Interviewer: A tyrosine on one of the target's strands meets both a strand and a loop of the binder. The target is a DUF192 domain-containing protein from Flavobacteriia, and the design is an 84-residue minibinder.

The target sequence is: MKKIFFALGIISLVISCEKKDAAVSDGANEVVEIPFKKEGELEFINAKGEAFKKIDIEIAETNNERARGLMDRSKMEENNGMIFIFGDDEIRPHTFYMKNTRIPLDIMYFSKDSVLINIARNAQPGADSEQGGGTVAGAASDSKFVVEINGGLADVWGIKEGETKIRWNTVN

The starting design is: MTEREKQIRRILKKKLKKLLPDFSDEQYEKILDVMMEAKKKNPDIDEPLHVTLYFNKEGKFIMSYGTGRDASQNYIDLTDIINQ

This is the structural model for those sequences.
């Protein structure tokens, strides 16, 4: 029996932002910097149900918060991250890219059952742009959560696709 | 249609054929019409519109699209359009 694979592609309508950014370069020395604000804590859970890594998180729940994400940050502390939360009516294969993102990221897509689907590993600043940086993988199936951490840390911490789960809380 | 829009459509059509080779030229043109209309509705003409095309669990042909970090903010079912 043949498996049917749907091709998922990211297609940008290119009226080149990079060309316009070059034309409006008088702000090249002006750097927008948004500080990290702890809004919750998140734990990565192994197949035995044991928490093996805890991080501090910012939480993006609205369209505007998710669209901004980790834009305009020059760094992020090793044990910090961001969770993006979609409503139950928005569970679909979400796709993220690196607009105005200066930090390399591991972008982790989680199912509605909080199980890791796949990782866009070490997404680079400028990825999916005409200037290079490679492509950024979207979710391989329907996702409800996205978690972003510094690029490379998913492997360092032993995060595994199809196995690792998350749980998280808000802090008052 | 302007020469810039014609150039954009040619580039996008080439990408579509590479990624989804099983459509007719008429079907590609219908997909491109929806993509160009979605771009017109985003008022920042210099902001790229990211588009993902896929078949969902129900077999519907879906376009999701957006700007900023979340390129999946919007959702359109293309199934009837491509089957006309």
């Amino acid at each position: 029996m043949k498996k049917i694979f749907f091709a998922l592609g990211i297609i940008s309508l290119v009226i080149s932002c990079e060309k316009k950014d070059a034309a409006v370069s008088d702000g090249a020395n002006e750097v927008v910097e948004i500080p990290f604000k702890k809004e919750g804590e998140l734990e990565f859970i192994n197949a035995k149900g044991e928490a093996f890594k805890k991080i501090d998180i910012e939480i993006a729940e609205t369209n505007n918060e998710r669209a901004r994400g980790l834009m305009d940050r020059s760094k992020m502390e090793e044990n910090n991250g961001m969770i993006f939360i979609f409503g139950d009516d928005e569970i679909r294969p979400h796709t993220f890219y690196m607009k105005n993102t200066r930090i390399p990221l591991d972008i982790m897509y989680f199912s509605k059952d909080s199980v890791l689907i796949n990782i866009a590993r070490n997404a680079q600043p400028g990825a999916d742009s005409e200037q290079g940086g490679g492509t950024v993988a979207g979710a391989a199936s329907d996702s409800k959560f996205v978690v972003e951490i510094n690029g490379g840390l998913a492997d360092v911490w032993g995060i595994k696709e199809g196995e690792t789960k998350i749980r998280w809380n808000t802090v008052n | 249609m302007t020469e810039r829009e014609k150039q954009i459509r040619r580039i996008l059509k080439k990408k579509l054929k590479k990624l989804l080779p099983d459509f007719s030229d008429e079907q590609y043109e219908k997909i491109l019409d929806v993509m160009m209309e979605a771009k017109k509705k985003n008022p920042d003409i210099d902001e790229p519109l990211h588009v993902t095309l896929y078949f969902n669990k129900e077999g519907k042909f879906i376009m999701s699209y957006g700007t900023g970090r979340d390129a999946s903010q919007n959702y359109i079912d293309l199934t009837d359009i491509i089957n006309q």

What are the comparisons based on?

Designer: Every structure and every change in binding is computed from a model of the interface, and none is measured. Each step makes one or more swaps in the incumbent, the best design so far.

Interviewer: How is binding affected by S72G+Q73E, in that binder loop?

Designer: Very negatively, in the prediction. The binder's S72 packs and hydrogen-bonds with target H94, while its Q73 only grazes the target. The variant has no reliable placement. Glycine removes the hydroxyl and may loosen the loop, but the two swaps can't be separated.

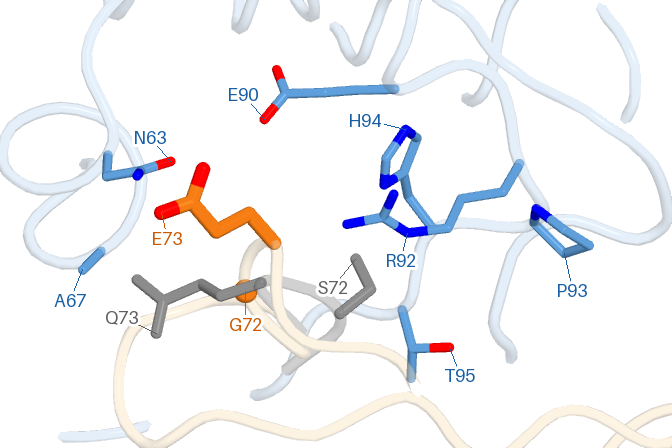
S72G+Q73E is laid onto the earlier design's pose near target N63, R92 and H94, with old side chains gray, new ones orange and target residues blue. Dashes in these pictures mark polar contacts in a single prediction; the text follows the consensus of the predictions, so the two can differ.

Interviewer: With K39R+L53R, is binding tightened or loosened?

Designer: Loosened, by the look of the model. K39, on the binder's second helix, rests against target I15, and L53, on its first strand, skims target G9 and I11. No dependable pose emerges afterward. A charge at 53 may suit that nonpolar stretch poorly.

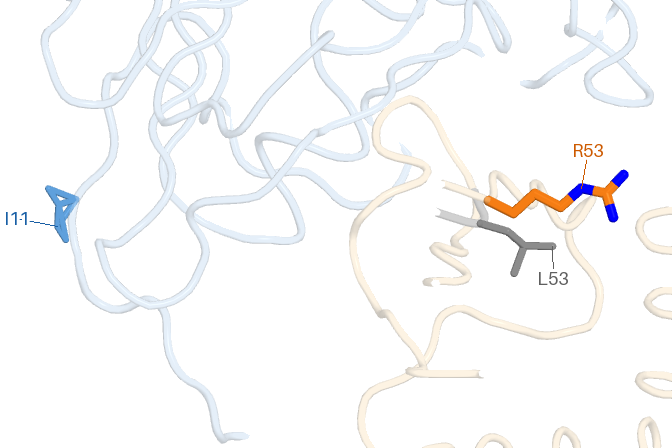
L53R is shown beside target I11.

Interviewer: Where does Y75V stand relative to the incumbent?

Designer: Ahead in predicted binding, so it becomes the incumbent. On the binder's third strand, valine touches target R92 as tyrosine does. Elsewhere, binder H50 gains contact with target D128, and binder Q73 hydrogen-bonds to the backbone of target N63. A smaller, strand-favoring residue may let its surroundings settle.

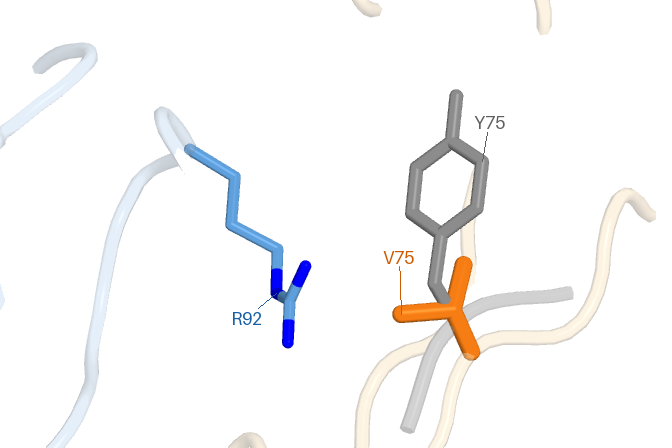
Y75V is shown beside target R92.

Interviewer: Evaluate R69I: better binder, worse binder, or equivalent?

Designer: A worse binder, as modelled. This loop arginine forms a salt bridge with target E148 and hydrogen-bonds to target T101 and the backbone of Y97, the tyrosine you mention. Isoleucine keeps the backbone-to-backbone bonds and adds packing, including on target F84 and F96, but that apparently can't replace the polar links.

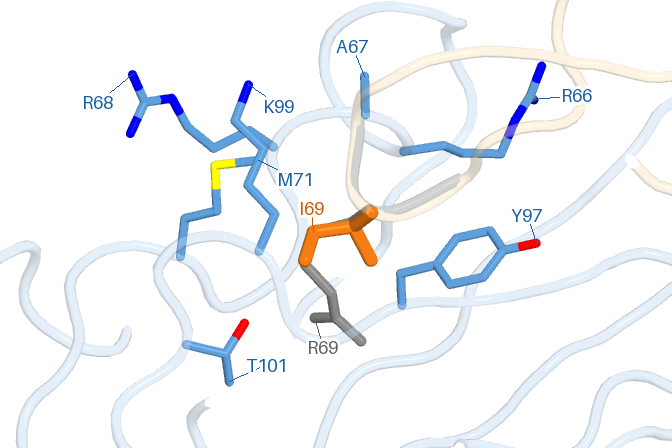
R69I is shown among target A67, M71, Y97 and T101.

Interviewer: What does L49I+D70N do to binding?

Designer: Little, by prediction, so the incumbent stays. On the binder's first strand, either residue at 49 packs and pairs backbones with target I15. In the loop, N70 still lies against target R66, F86 and F96 but gives up the salt bridge to R66. Binder Q73 also loses its bond to target N63.

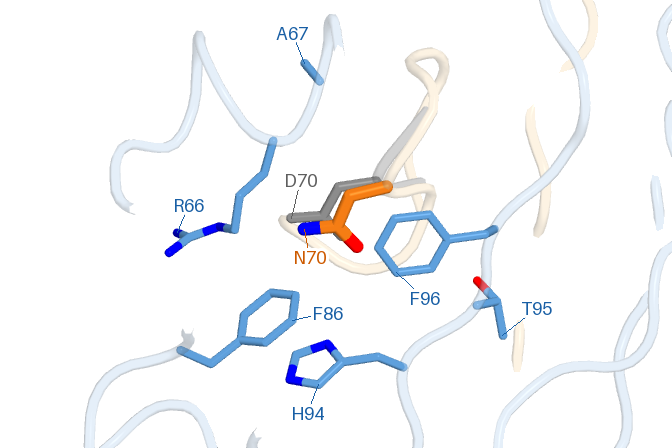
D70N is shown with target R66, F86 and F96.

Interviewer: Does Q7E tighten or loosen binding?

Designer: Seemingly neither, in the model, and it isn't kept. Neither side chain at this spot on the binder's first helix makes lasting contact with the target.

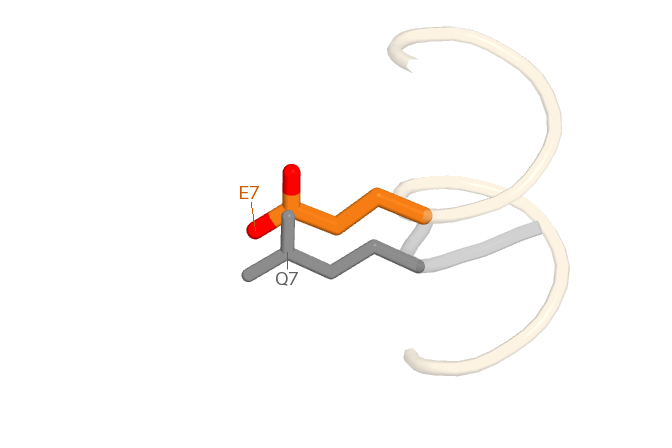
Q7E is shown with no target residue close enough to draw.

Interviewer: Where does R69W stand against the incumbent?

Designer: Far behind in predicted binding. The variant has no trustworthy pose, so its contacts are unknown. Tryptophan can't reproduce arginine's salt bridge to target E148, and its rigid rings may not fit where a flexible chain does.

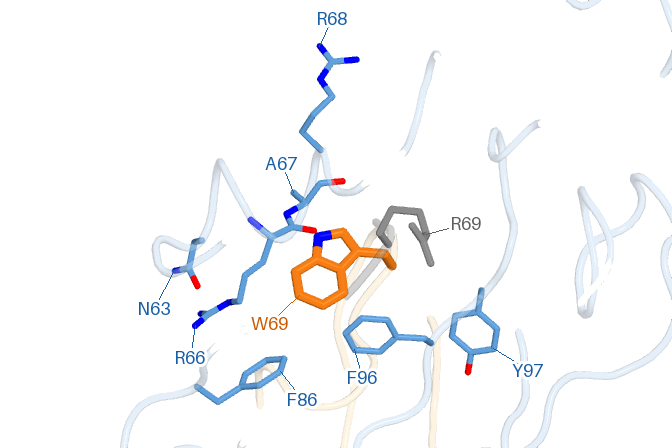
R69W is shown near target R66, A67, F96 and Y97.

Interviewer: Is D46L+Y54I better, worse, or equivalent?

Designer: A far worse binder, computationally. The binder's loop residue D46 only brushes target C17, while Y54, on its first strand, lies against target I10 and P93. The variant can't be placed with confidence. Losing the ring could be responsible, as could making the loop greasier.

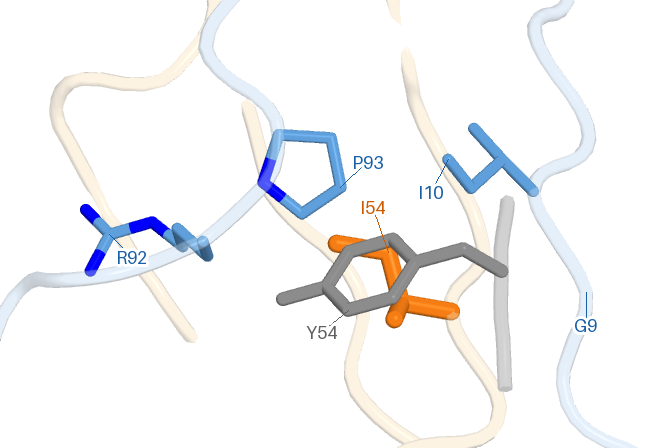
Y54I is shown near target I10, R92 and P93.

Interviewer: How is binding affected by D46E+Y54F?

Designer: Negatively, the model says. Binder E46 finds no steady partner, and F54 keeps target P93 but loses I10. Binder P48 gains target V14, yet hydrogen bonds to target S12 and to the backbones of T95 and N63 disappear. Even conservative swaps seem able to disturb a wider network, though neither is tested alone.

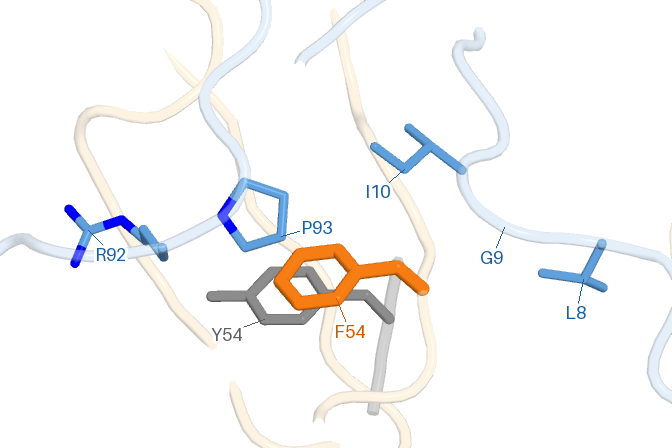
Y54F is shown near target G9, I10 and P93.

Interviewer: With H50V+D70N, is binding tightened or loosened?

Designer: Greatly tightened, by the look of the prediction, and both swaps join Y75V in the incumbent. On the binder's first strand, H50 touches target V14, Y97 and D128, whereas valine sits against Y97 and V136. Binder N70 trades the salt bridge with target R66 for a backbone-to-backbone hydrogen bond, and binder R69 adds packing on target G69, M98 and K99.

Valine plausibly suits those aromatic and aliphatic neighbors. Since D70N is neutral alongside L49I, it is tempting to credit H50V, but no variant isolates it.

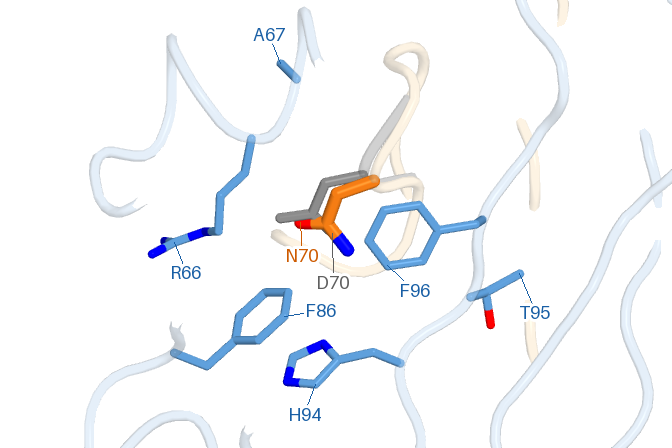
D70N is shown among target R66, A67, F86 and F96.

Interviewer: Where does M35Y stand relative to this incumbent?

Designer: Behind, in computed binding. The methionine on the binder's second helix leans on target I15, while tyrosine holds no steady contact. The pose shifts, gaining packing at target T95 and F96 but shedding some at L13, I15 and K20. The ring may be too stiff for this spot.

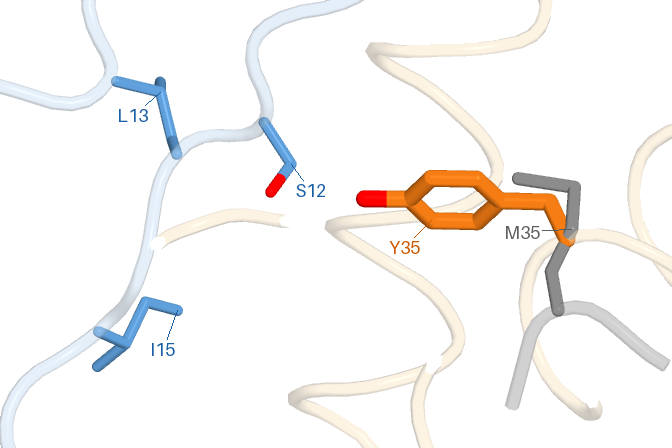
M35Y is shown beside target S12, L13 and I15.

Interviewer: Evaluate P48H+R69W: better, worse, or equivalent?

Designer: Far worse for predicted binding, with no credible pose. The binder's loop residue P48 only skims the target, whereas R69 is extensively engaged. R69W alone does similar damage in the previous incumbent, so it probably suffices here.

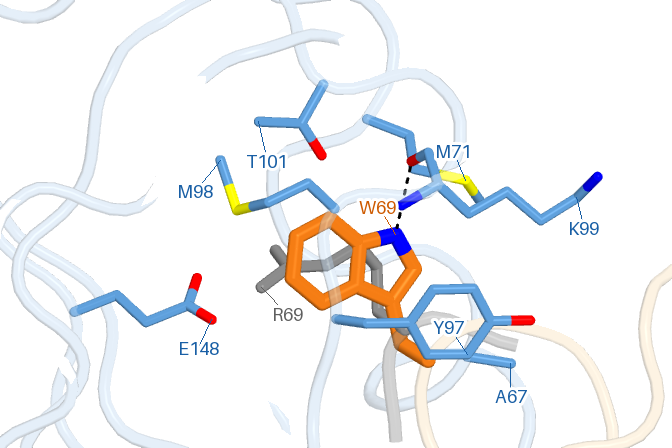
R69W is shown among target M71, Y97, K99 and E148.

Interviewer: How does P48M alone affect binding?

Designer: Negatively, as modelled. Methionine turns proline's glancing touches on target V14 and S16 into real packing, and contacts appear at target F5 and T95. Those gains don't explain the result. Perhaps proline's rigidity helps shape the loop leading into the binder's first strand.

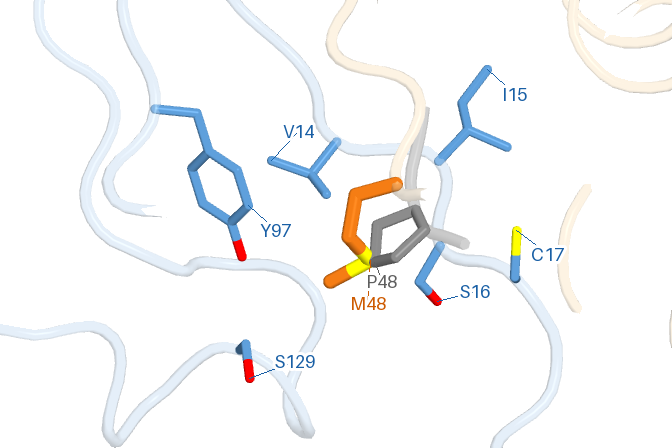
P48M is shown near target V14, S16 and Y97.

Interviewer: Is binding tighter or looser with Q73D?

Designer: Seemingly neither, by prediction, so Q73 stays. The shorter aspartate loses contact with target N63, but its backbone still hydrogen-bonds to target R92. Binder D46 also stops packing against target K20. The N63 link appears dispensable.

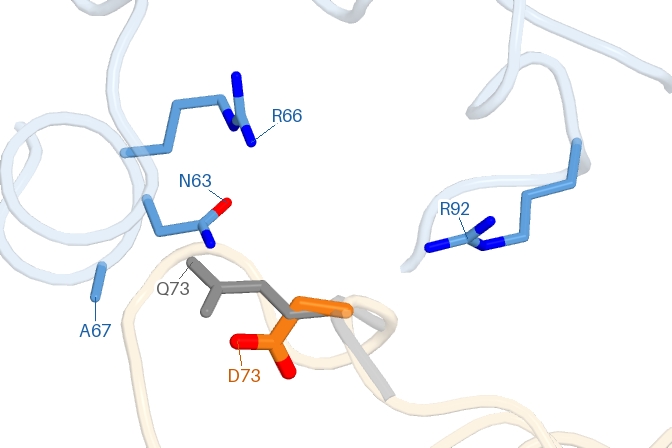
Q73D is shown with target N63 and R92.

Interviewer: Where does L16W+T67F stand?

Designer: Far behind the incumbent in expected binding. On the binder's first helix, W16 engages target L13, which leucine hardly reaches, but binder K15 loses that same partner. In the loop, F67 lacks threonine's backbone hydrogen bond to target K99, and binder D46 loses its salt bridge to target K20. Despite some new packing elsewhere, either bulky ring may be disruptive.

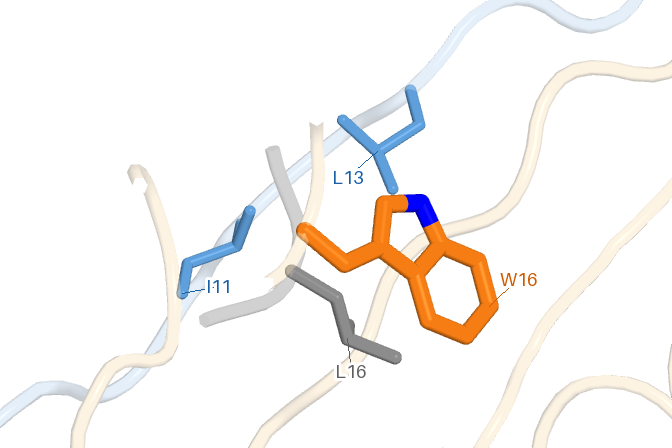
L16W is shown beside target I11 and L13.

Interviewer: Does N70M make a better, worse, or equivalent binder?

Designer: A far worse one, the model predicts. Methionine still touches target R66, F86 and F96 and adds A67, but the backbone bond to R66 goes. So does binder T67's bond to target K99, along with some of binder R69's packing. A longer, nonpolar side chain probably distorts a loop that accommodates aspartate or asparagine.

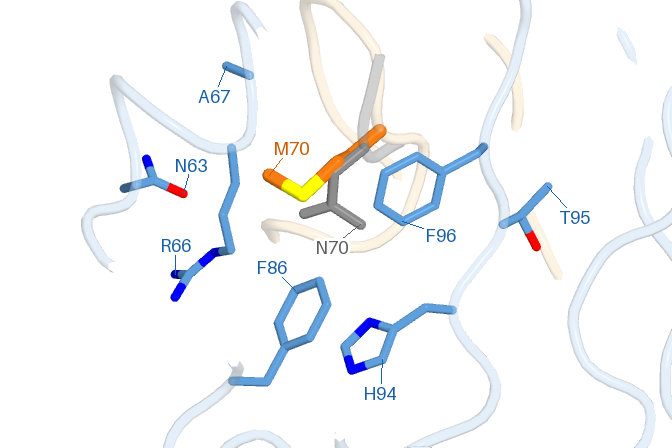
N70M is shown among target R66, A67, F86 and F96.

Interviewer: How is binding affected by R4E+S72N?

Designer: Very negatively, in the calculation. On the binder's first helix, position 4 reverses charge and moves from target E18 to C17. In the loop, N72 keeps target R92 and H94 but loses serine's packing and hydrogen bond with T95. Contacts at target I15 and K20 also go. Repulsion from target E18 and crowding in the loop are both plausible causes.

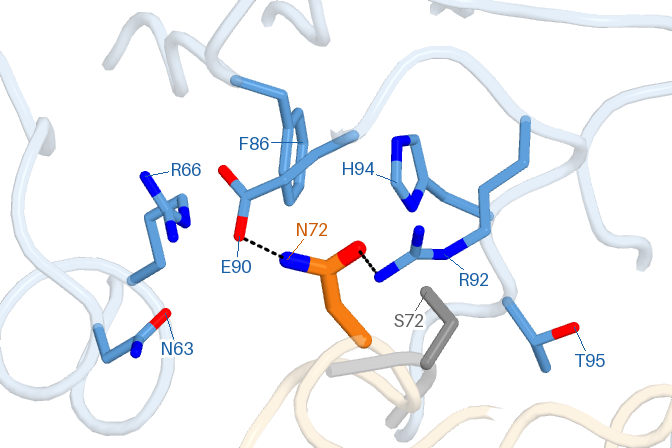
S72N is shown near target R92, H94 and T95.

Interviewer: With R69Q, is binding tightened or loosened?

Designer: Neither, by the look of the prediction, and the incumbent stays. Glutamine loses the salt bridge to target E148 and some packing, but keeps the backbone pairing and hydrogen-bonds to target T101 and the backbone of L70. Set beside isoleucine and tryptophan, this suggests that a flexible chain with a polar tip matters more than charge.

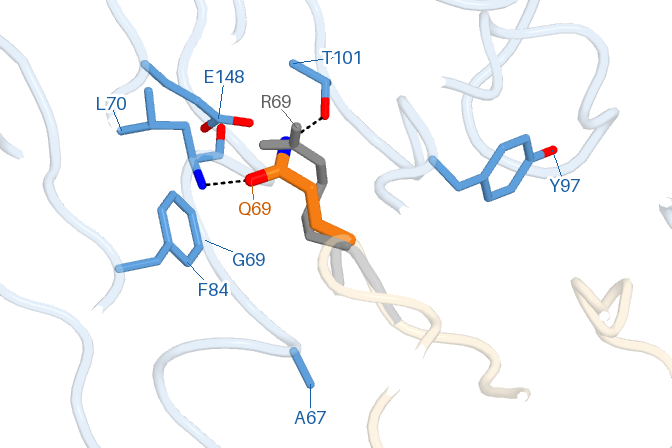
R69Q is shown among target L70, Y97, T101 and E148.

Interviewer: Which design is best overall?

Designer: The one carrying H50V+D70N+Y75V. It is predicted to bind far better than the start, and its interface is modelled with confidence.

Its sequence is: MTEREKQIRRILKKKLKKLLPDFSDEQYEKILDVMMEAKKKNPDIDEPLVVTLYFNKEGKFIMSYGTGRNASQNVIDLTDIINQ

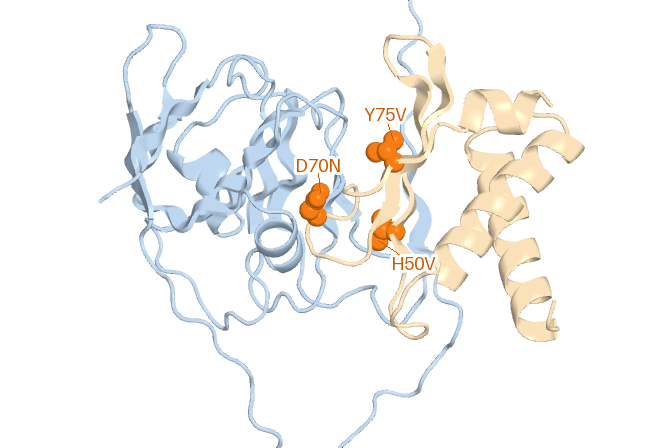
The whole final complex is shown with the target pale blue, the binder pale orange and the side chains that differ from the start as orange spheres.

Interviewer: What does this target want from a binder?

Designer: The predictions favor an interface built on a strand and a loop. Along the strand, binder L49, V51 and L53 pair backbones with target I15, L13 and I11, while binder L12, L19, M35 and K39 cover that nonpolar stretch. The favored design has a small hydrophobic residue at 50 against target Y97 and V136, proline at 48, flexible methionine at 35 and tyrosine at 54.

In the loop, binder residues 69 to 71 bond to the backbones of target R66, A67, T95 and Y97. The predictions favor arginine or glutamine at 69, a short polar residue such as asparagine at 70, and valine over tyrosine at nearby 75. Position 73 tolerates aspartate. Serine looks worth keeping at 72, though the evidence there, as at 50 and 54, comes only from paired swaps.

They disfavor isoleucine or tryptophan at 69, methionine at 48 or 70, and tyrosine at 35. Above all, they argue against trading the loop's hydrogen bonds for extra hydrophobic contact.